The target is a RinA family phage transcriptional regulator from Hungatella.

Target sequence: MDKEVLEQYSSLKAEYLDLQDEIRKLEKQIRKMETSRCQVSDSVKGTRPDGTYGSITITGFPVPDYYRRKKLLEKRKANLSKFELQLLELTNDVDDYINSLADSRMRRMIRYKFFDELSWVQVAHRMGGKYTADSCRKQIERFLEEK

Starting minibinder sequence: MSFEERVQAAARRQAEKFLQQVKKSGEKLSLEEQLSILRSNFRIFRPELVILTVQKAREIAAAQ

In silico complex, binder last:
């Protein structure tokens, strides 16, 4: 277990959150399509058998793009579950790494920065005392350069 | 190990680590206060996983 686990955690967490956002956007698109379909349930315009353009009643017939997007949503949710398990397992590995560190101040600082993803100003605030954003950043950068 | 078995194992391990961390902190928190913190820490995960992890923590605490 080494510092690489911290980088993997940050990357996977970002990917997981991005996938959540993609799913939310797709759900919104599908809901918009569902709402539009309900608004035209009374009648639609089209070409009649005699070739004239006019009103044709259509009841509940789904659009092919709608079903394609529903299938994509299911696939994206399955991928989310897979990423979620990977993220949870990696969270356990990050906890093991951090707990292996001897310096309590470094354990706290690393948790604030990588686990909680705080800004350097927020990290310094949590550390208290004479810590500054710059001193926190420099200390972590120096630590990560050491073996 | 199946996907579901891995989920159960990972959730239990996280619950164990959380409860151990609370013990080491020395804070005197009721179980329900601890579980509330665990829920908050896990808020990025889907509700099903959060519920599972909290249930594992409750089971572990009951066995102690």
């Amino acid at each position: 277990m080494d510092k690489e686990v911290l980088e993997q955690y940050s990357s996977l967490k970002a990917e997981y959150l991005d996938l959540q956002d993609e799913i939310r956007k797709l759900e919104k698109q599908i809901r918009k399509m569902e709402t539009s379909r309900c608004q035209v349930s009374d009648s639609v315009k089209g070409t009649r058998p005699d070739g004239t353009y006019g009103s044709i009643t259509i009841t509940g017939f789904p659009v092919p793009d709608y079903y394609r997007r529903k299938k994509l949503l299911e696939k994206r949710k399955a991928n989310l579950s897979k990423f979620e398990l990977q993220l949870l397992e990696l969270t356990n590995d990050v906890d093991d790494y951090i707990n292996s560190l001897a310096d309590s101040r470094m354990r706290r600082m690393i948790r604030y920065k990588f686990f909680d993803e705080l800004s350097w100003v927020q990290v310094a605030h949590r550390m208290g005392g004479k810590y500054t954003a710059d001193s926190c950043r420099k200390q972590i950068e120096r630590f990560l350069e050491e073996k | 190990m199946s996907f579901e078995e891995r989920v159960q194992a990972a959730a239990r391990r996280q619950a164990e680590k959380f409860l151990q961390q609370v013990k080491k902190s020395g804070e005197k928190l009721s179980l329900e206060e601890q579980l509330s913190i665990l829920r908050s820490n896990f808020r990025i995960f889907r509700p099903e996983l959060v519920i599972l992890t909290v249930q594992k923590a409750r089971e572990i605490a009951a066995a102690q």

All structures and effects described here are computed rather than measured, and each outcome reflects how a model rates the predicted interface.

## Round 1: A10L

Ala10, in the binder's first helix, rests against target Leu88 and makes a backbone hydrogen bond to Asn92. Enlarging it with A10L is predicted to destabilize the complex, so the starting sequence remains the working design. The variant cannot be placed reliably on the target, but one plausible reading is that leucine needs more room than this close approach of two helices allows.

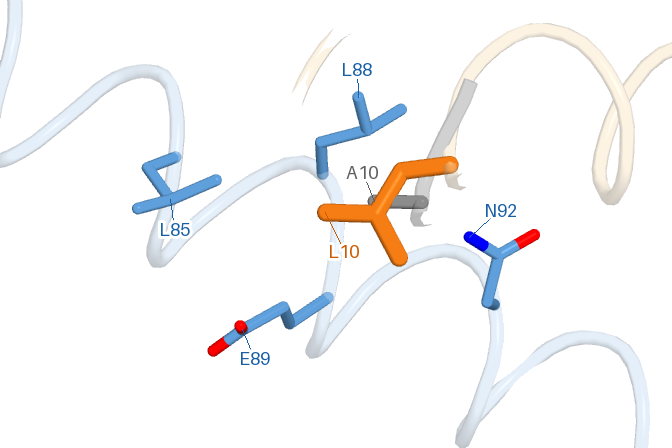
A10L near target Leu85, Leu88, Glu89 and Asn92, with the old side chain in gray, the new one in orange and target residues in blue. Throughout, dashed lines are the polar contacts of just the one model drawn; the text follows the consensus of the predictions, so the two can differ.

## Round 2: F3V/Q21Y/F45D

In helix 1, Phe3 lies against target Ser81, Lys82 and Leu85, while Gln21 grazes Arg111. The binder's loop residue Phe45 nestles among target Tyr16, Glu84, Leu87 and Leu88. Together the edits are predicted to destabilize the complex greatly and are dropped.

No dependable arrangement emerges. F45D is a reasonable suspect, since it puts a negative charge among nonpolar side chains and beside a glutamate, but its effect cannot be separated from the others.

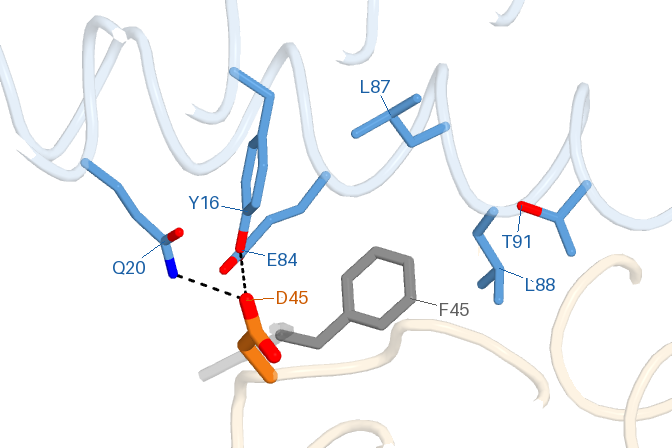
F45D among target Tyr16, Glu84, Leu87 and Leu88.

## Round 3: R6L

Arg6 of helix 1 leans on target Leu85 and forms a salt bridge with Glu89. A large destabilization is predicted for R6L, and arginine stays. The model leaves the new contacts uncertain. Leucine could supply nonpolar contact but cannot pair with a carboxylate, so losing the salt bridge probably contributes.

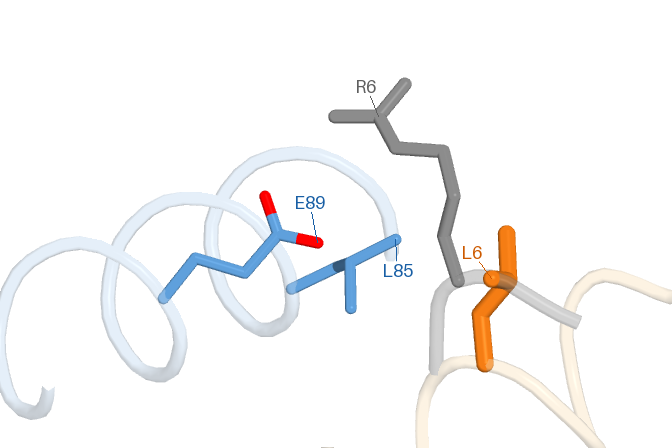
R6L beside target Leu85 and Glu89.

## Round 4: F3Y/A10I/R46M

Binder Phe3 and Ala10 sit by target Leu85 and Leu88, respectively. Arg46, in the loop, touches target Leu80, hydrogen bonds to Ser81, and holds Glu84 through both its backbone and a salt bridge. This combination is predicted to destabilize the complex severely and is set aside.

Without a trustworthy structure, the cause stays open. Crowding by the branched Ile10 would agree with round 1.

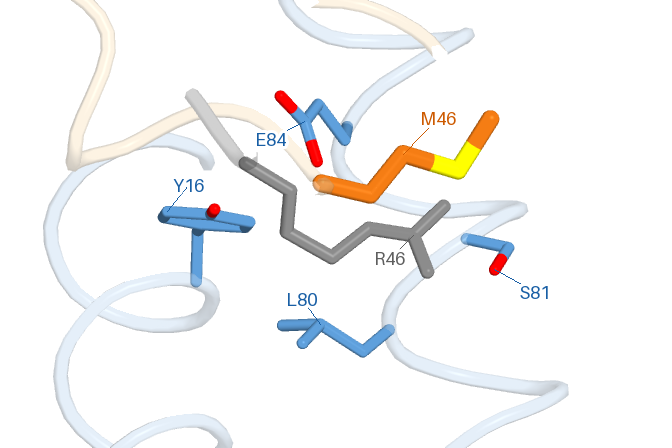
R46M with target Tyr16, Leu80, Ser81 and Glu84.

## Round 5: R46S

Here binder Arg46 changes alone, giving up the long side chain that reaches target Leu80, Ser81 and Glu84. R46S is predicted to stabilize the complex and enters the working design.

Ser46 keeps the backbone hydrogen bond to Glu84 and replaces the salt bridge with a hydrogen bond from its hydroxyl. Elsewhere, binder Arg13 gains a salt bridge to target Asp93. A short polar side chain may hold the carboxylate close to the loop without the cost of immobilizing a flexible arginine.

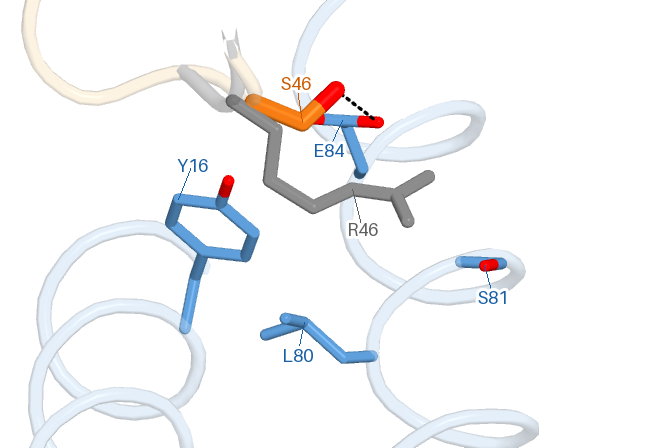
R46S with target Tyr16, Leu80, Ser81 and Glu84.

## Round 6: K24Q/S40E/F42L

Lys24 in helix 1 and Ser40 in helix 2 have no lasting contact with the target, while Phe42, also in helix 2, touches target Leu88. The prediction is a more stable complex, and all three edits carry forward.

None of the new residues engages the target consistently at this stage, so direct contacts do not explain the gain, and no single edit can take the credit.

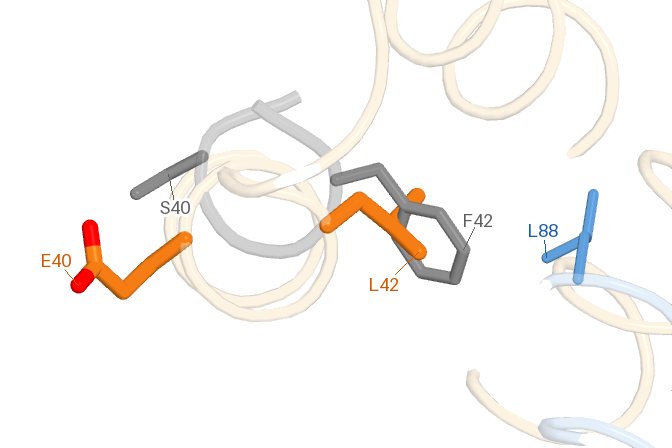
F42L and S40E, shown with target Leu88.

## Round 7: R6H/A10Q/L49R

Binder Arg6 pairs with target Glu89, Ala10 sits against Leu88 and Asn92, and Leu49 of helix 3 covers target Glu84 and Leu88. Replacing all three is predicted to destabilize the complex, leaving the working design unchanged.

His6 still touches Leu85 but lacks the salt bridge, and Gln10 meets Leu88 and Glu89 without the backbone bond to Asn92. Arg49 gains a salt bridge to Glu84 but leaves Leu88. Binder Gln14 also loses its backbone bond to Asn92. The new charge pair apparently cannot offset these losses.

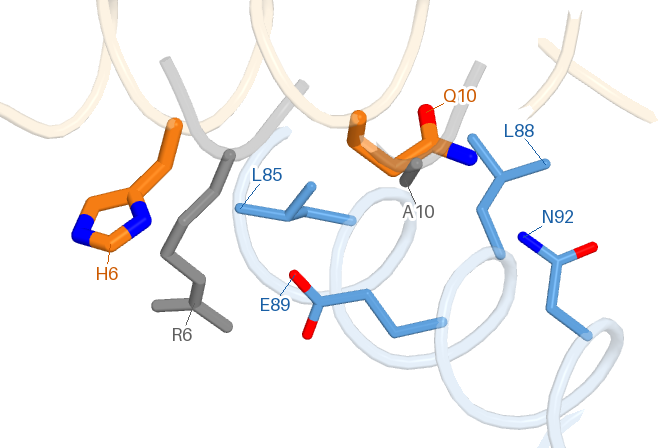
A10Q and R6H facing target Leu85, Leu88, Glu89 and Asn92.

## Round 8: R13K

In the working design, Arg13 of helix 1 contacts target Asn92 and forms salt bridges with Asp93 and Asp96. R13K leaves predicted stability about the same and is not adopted. Lysine retains Asn92 and the bridge to Asp96, which suggests that the pairing with Asp93 adds little.

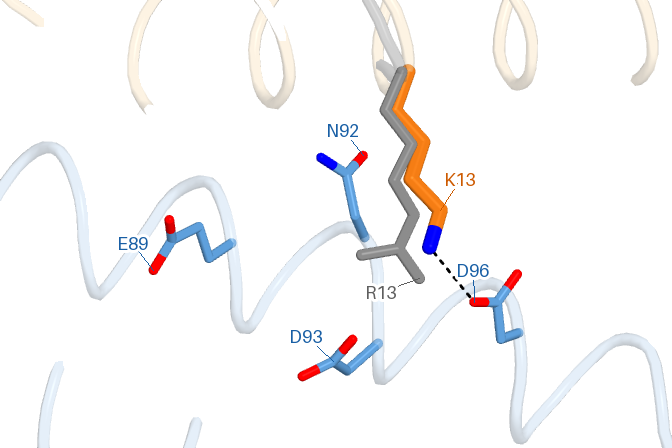
R13K near target Asn92, Asp93 and Asp96.

## Round 9: R6E

This edit reverses the charge of binder Arg6, the partner of target Leu85 and Glu89. R6E is predicted to destabilize the complex and is discarded.

Glu6 keeps the Leu85 contact but brings a negative charge near Glu89, probably turning attraction into repulsion. Charge alone does not explain why neutral leucine brings a larger setback in round 3.

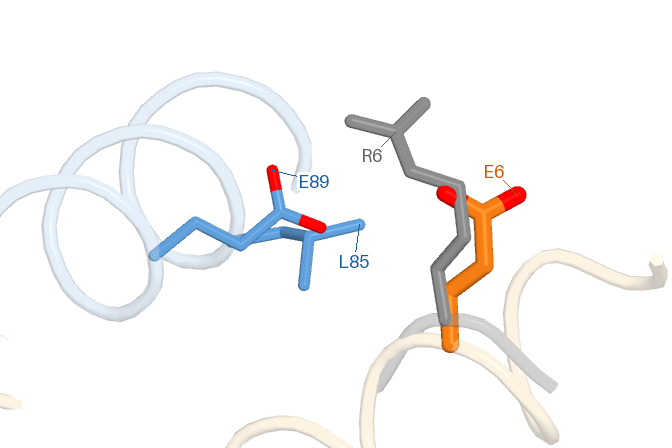
R6E beside target Leu85 and Glu89.

## Round 10: K17L

Lys17 of helix 1 lies along target Asn92 and Asp95 and makes a salt bridge with Asp96. With K17L the complex is predicted to become more stable, and the edit joins the working design.

The new leucine contacts all three residues and adds a backbone hydrogen bond to target Asn99. Its binder neighbors engage too: Gln14 bonds to Asp95, Gln20 bonds to Asn99, and Gln21 settles against target Arg111. Leucine favors helices and may seat this stretch more snugly, outweighing the loss of a salt bridge.

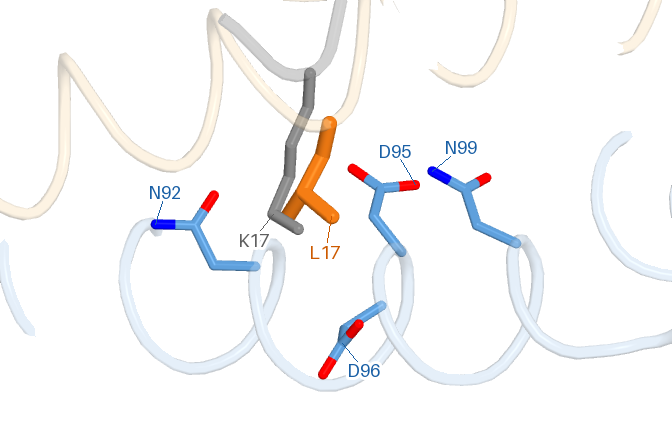
K17L opposite target Asn92, Asp95, Asp96 and Asn99.

## Round 11: E48D

Glu48, in binder helix 3, makes no persistent contact with the target. Shortening it with E48D has essentially no predicted effect on stability, and glutamate is retained. Asp48 also stays clear of the target and carries the same charge, which likely explains the tolerance.

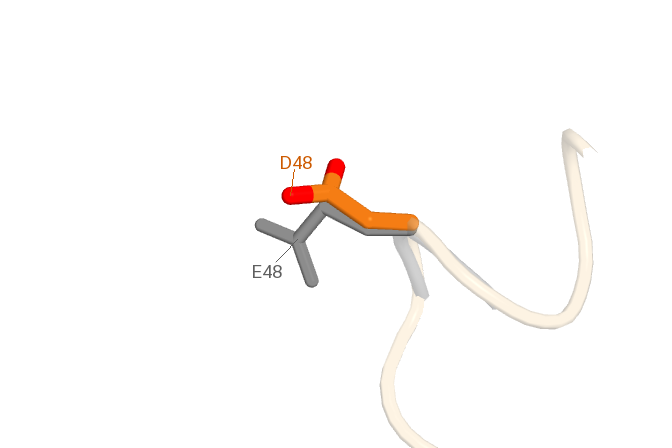
E48D, with no target residue near enough to be drawn.

## Round 12: L49M

Binder Leu49 rests on target Glu84 and Leu88. L49M is predicted neither to stabilize nor to destabilize the complex appreciably, so leucine stays. Methionine touches the same residues, suggesting that either nonpolar side chain can cover this patch.

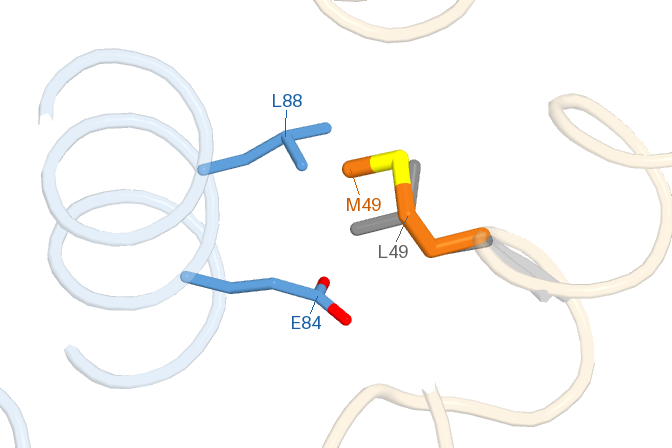
L49M against target Glu84 and Leu88.

## Round 13: R13K/Q24K/S46P

Binder Arg13 contacts target Asn92 and Asp96, and Ser46 hydrogen bonds to Glu84. Binder Gln24 now reaches the target, bonding to the backbone of Asn99 and touching Arg107. The three edits are predicted to destabilize the complex and are not kept.

Lys13 lacks the Asp96 salt bridge here, and Lys24 trades its hydrogen bond for a positive charge near Arg107. Pro46, with neither a backbone NH nor a hydroxyl, merely touches Glu84. Since R13K alone is neutral in round 8, the other two edits are the likelier causes.

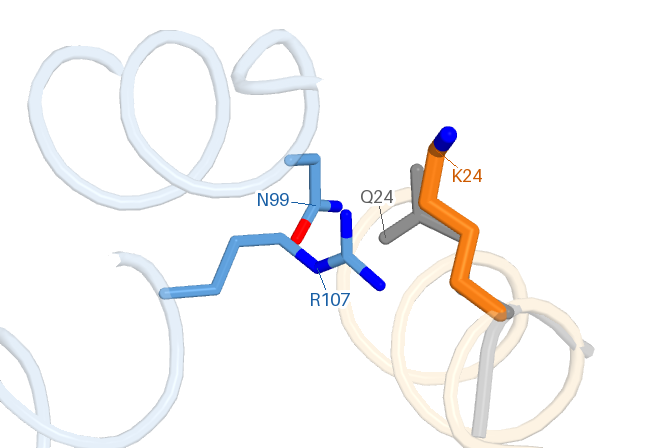
Q24K near target Asn99 and Arg107.

## Round 14: A11K/Q21I/F45Q

In helix 1, Ala11 just brushes target Leu88 and Gln21 hydrogen bonds to Arg111. In the loop, Phe45 presses against target Glu84, Leu87 and Leu88. This set is predicted to destabilize the complex sharply and is rejected.

The model finds no reliable placement. As in round 2, a polar residue replaces Phe45, hinting that its nonpolar packing matters. Both rounds also change Gln21, however, so neither isolates the ring's role.

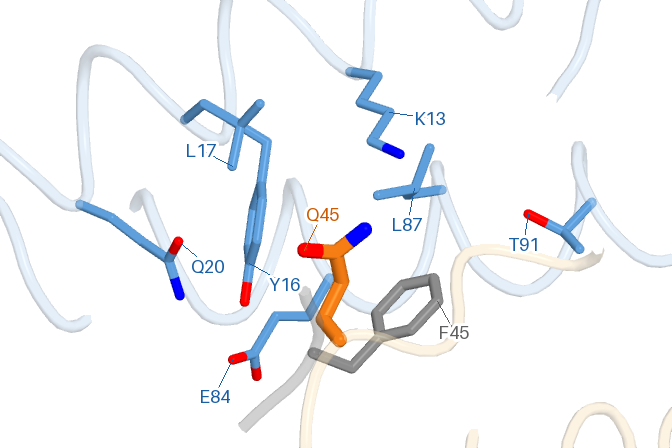
F45Q with nearby target residues, including Tyr16, Leu17, Glu84 and Leu87.

## Round 15: Q21V/I44L/L49H

The binder's loop residue Ile44 touches target Lys13 and Leu17, and its backbone bonds to target Tyr16 and Gln20. Binder Gln21 bonds to Arg111, while Leu49 covers Glu84 and Leu88. A less stable complex is predicted, and the working design stands.

Leu44 preserves the isoleucine's contacts and adds packing against Tyr16. Val21 loses Arg111 and only skims target Asn99, His49 keeps just Leu88, and binder Ala10 and Gln14 lose their contact with Leu88. The losses point tentatively to positions 21 and 49.

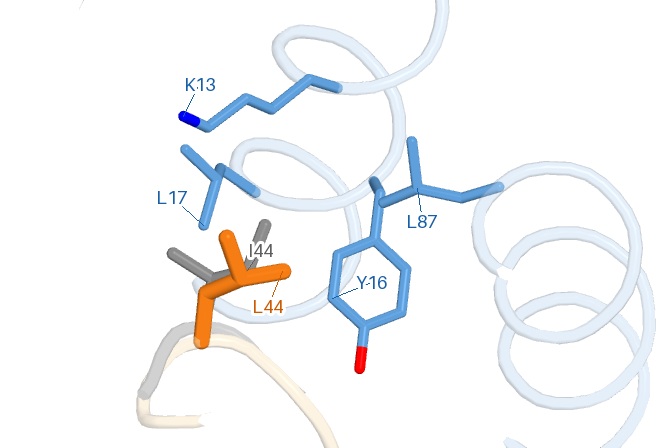
I44L among target Lys13, Tyr16, Leu17 and Leu87.

## Round 16: A10L/L17H/Q24T

Along binder helix 1, Ala10 meets target Leu88 and Asn92, Leu17 spans Asn92, Asp95, Asp96 and Asn99, and Gln24 reaches Asn99 and Arg107. These edits are predicted to destabilize the complex strongly, and none carries forward.

Leu10 touches target Leu85, Leu88 and Glu89 but loses the backbone bond to Asn92. His17 hydrogen bonds to Asn92 and Asp96 while giving up Asp95 and Asn99, and Thr24 disengages. Binder Phe3, Arg6 and Gln14 lose contacts too, suggesting that the whole helix sits less well, perhaps partly through bulk at position 10.

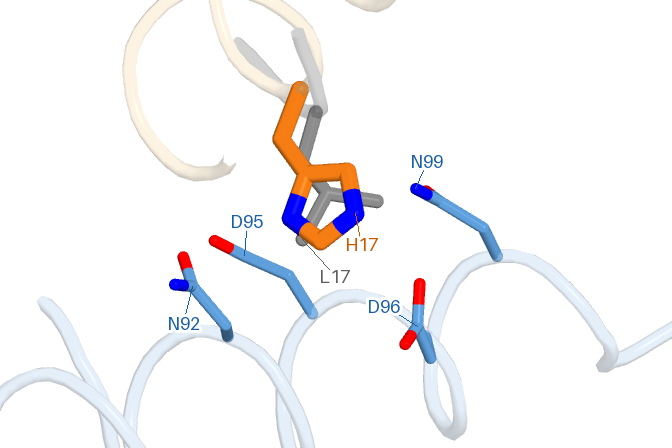
L17H opposite target Asn92, Asp95, Asp96 and Asn99.

## Round 17: F3Y

F3Y adds a hydroxyl to the binder ring that lies on target Ser81, Lys82 and Leu85. Predicted stability hardly changes, and phenylalanine stays. Tyr3 keeps only the Leu85 contact, which may therefore be the one that matters. This also makes F3Y a less likely cause of the result in round 4.

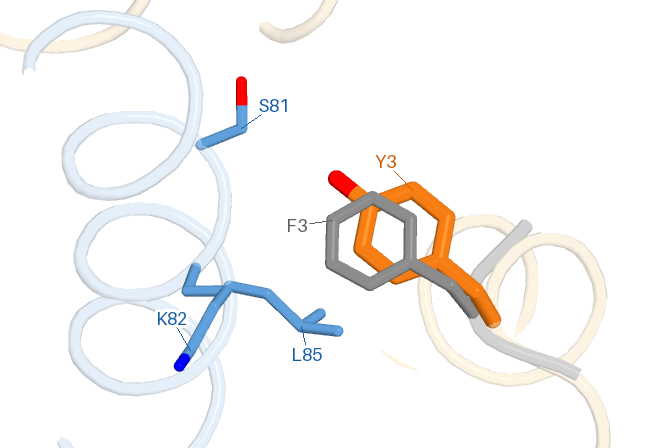
F3Y beside target Ser81, Lys82 and Leu85.

## What the target wants

The best design of the series carries K17L/K24Q/S40E/F42L/R46S. Its interface is modelled with confidence, and it is predicted to form a far more stable complex than the starting design.

Final sequence: MSFEERVQAAARRQAELFLQQVKQSGEKLSLEEQLSILRENLRIFSPELVILTVQKAREIAAAQ

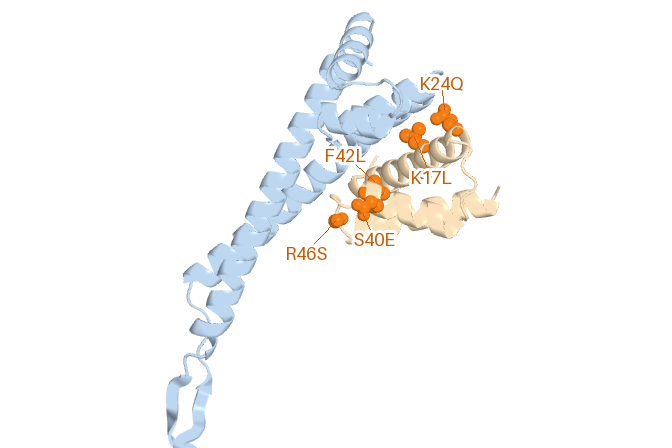
The final complex, with the target in pale blue, the binder in pale orange and the side chains that differ from the start as orange spheres.

The predictions favor a binder helix lying closely along the target from Ser81 to Asn99. At one end, an aromatic residue at binder position 3 joins Val7 on target Leu85, Arg6 pairs with Glu89, and a small Ala10 fits against Leu88 and Asn92. Further along, binder position 13 accepts arginine or lysine opposite Asp96, and position 17 does better with leucine than lysine despite its acidic surroundings. Binder glutamines 14, 20, 21 and 24 supply hydrogen bonds to target Asp95, Asn99 and Arg111.

The binder's loop and helix 3 complete the interface. Here the favored design has nonpolar Ile44 and Phe45 against target Leu17, Leu87 and Leu88, a serine at position 46 donating hydrogen bonds to Glu84, and leucine or methionine at position 49.

The predictions argue most directly against enlarging binder Ala10 or replacing Arg6. Less certainly, because the evidence comes from combined edits, they also disfavor polar residues at binder positions 45 and 49, proline at 46, and the loss of glutamine at 21 or 24, including a lysine at 24 facing target Arg107.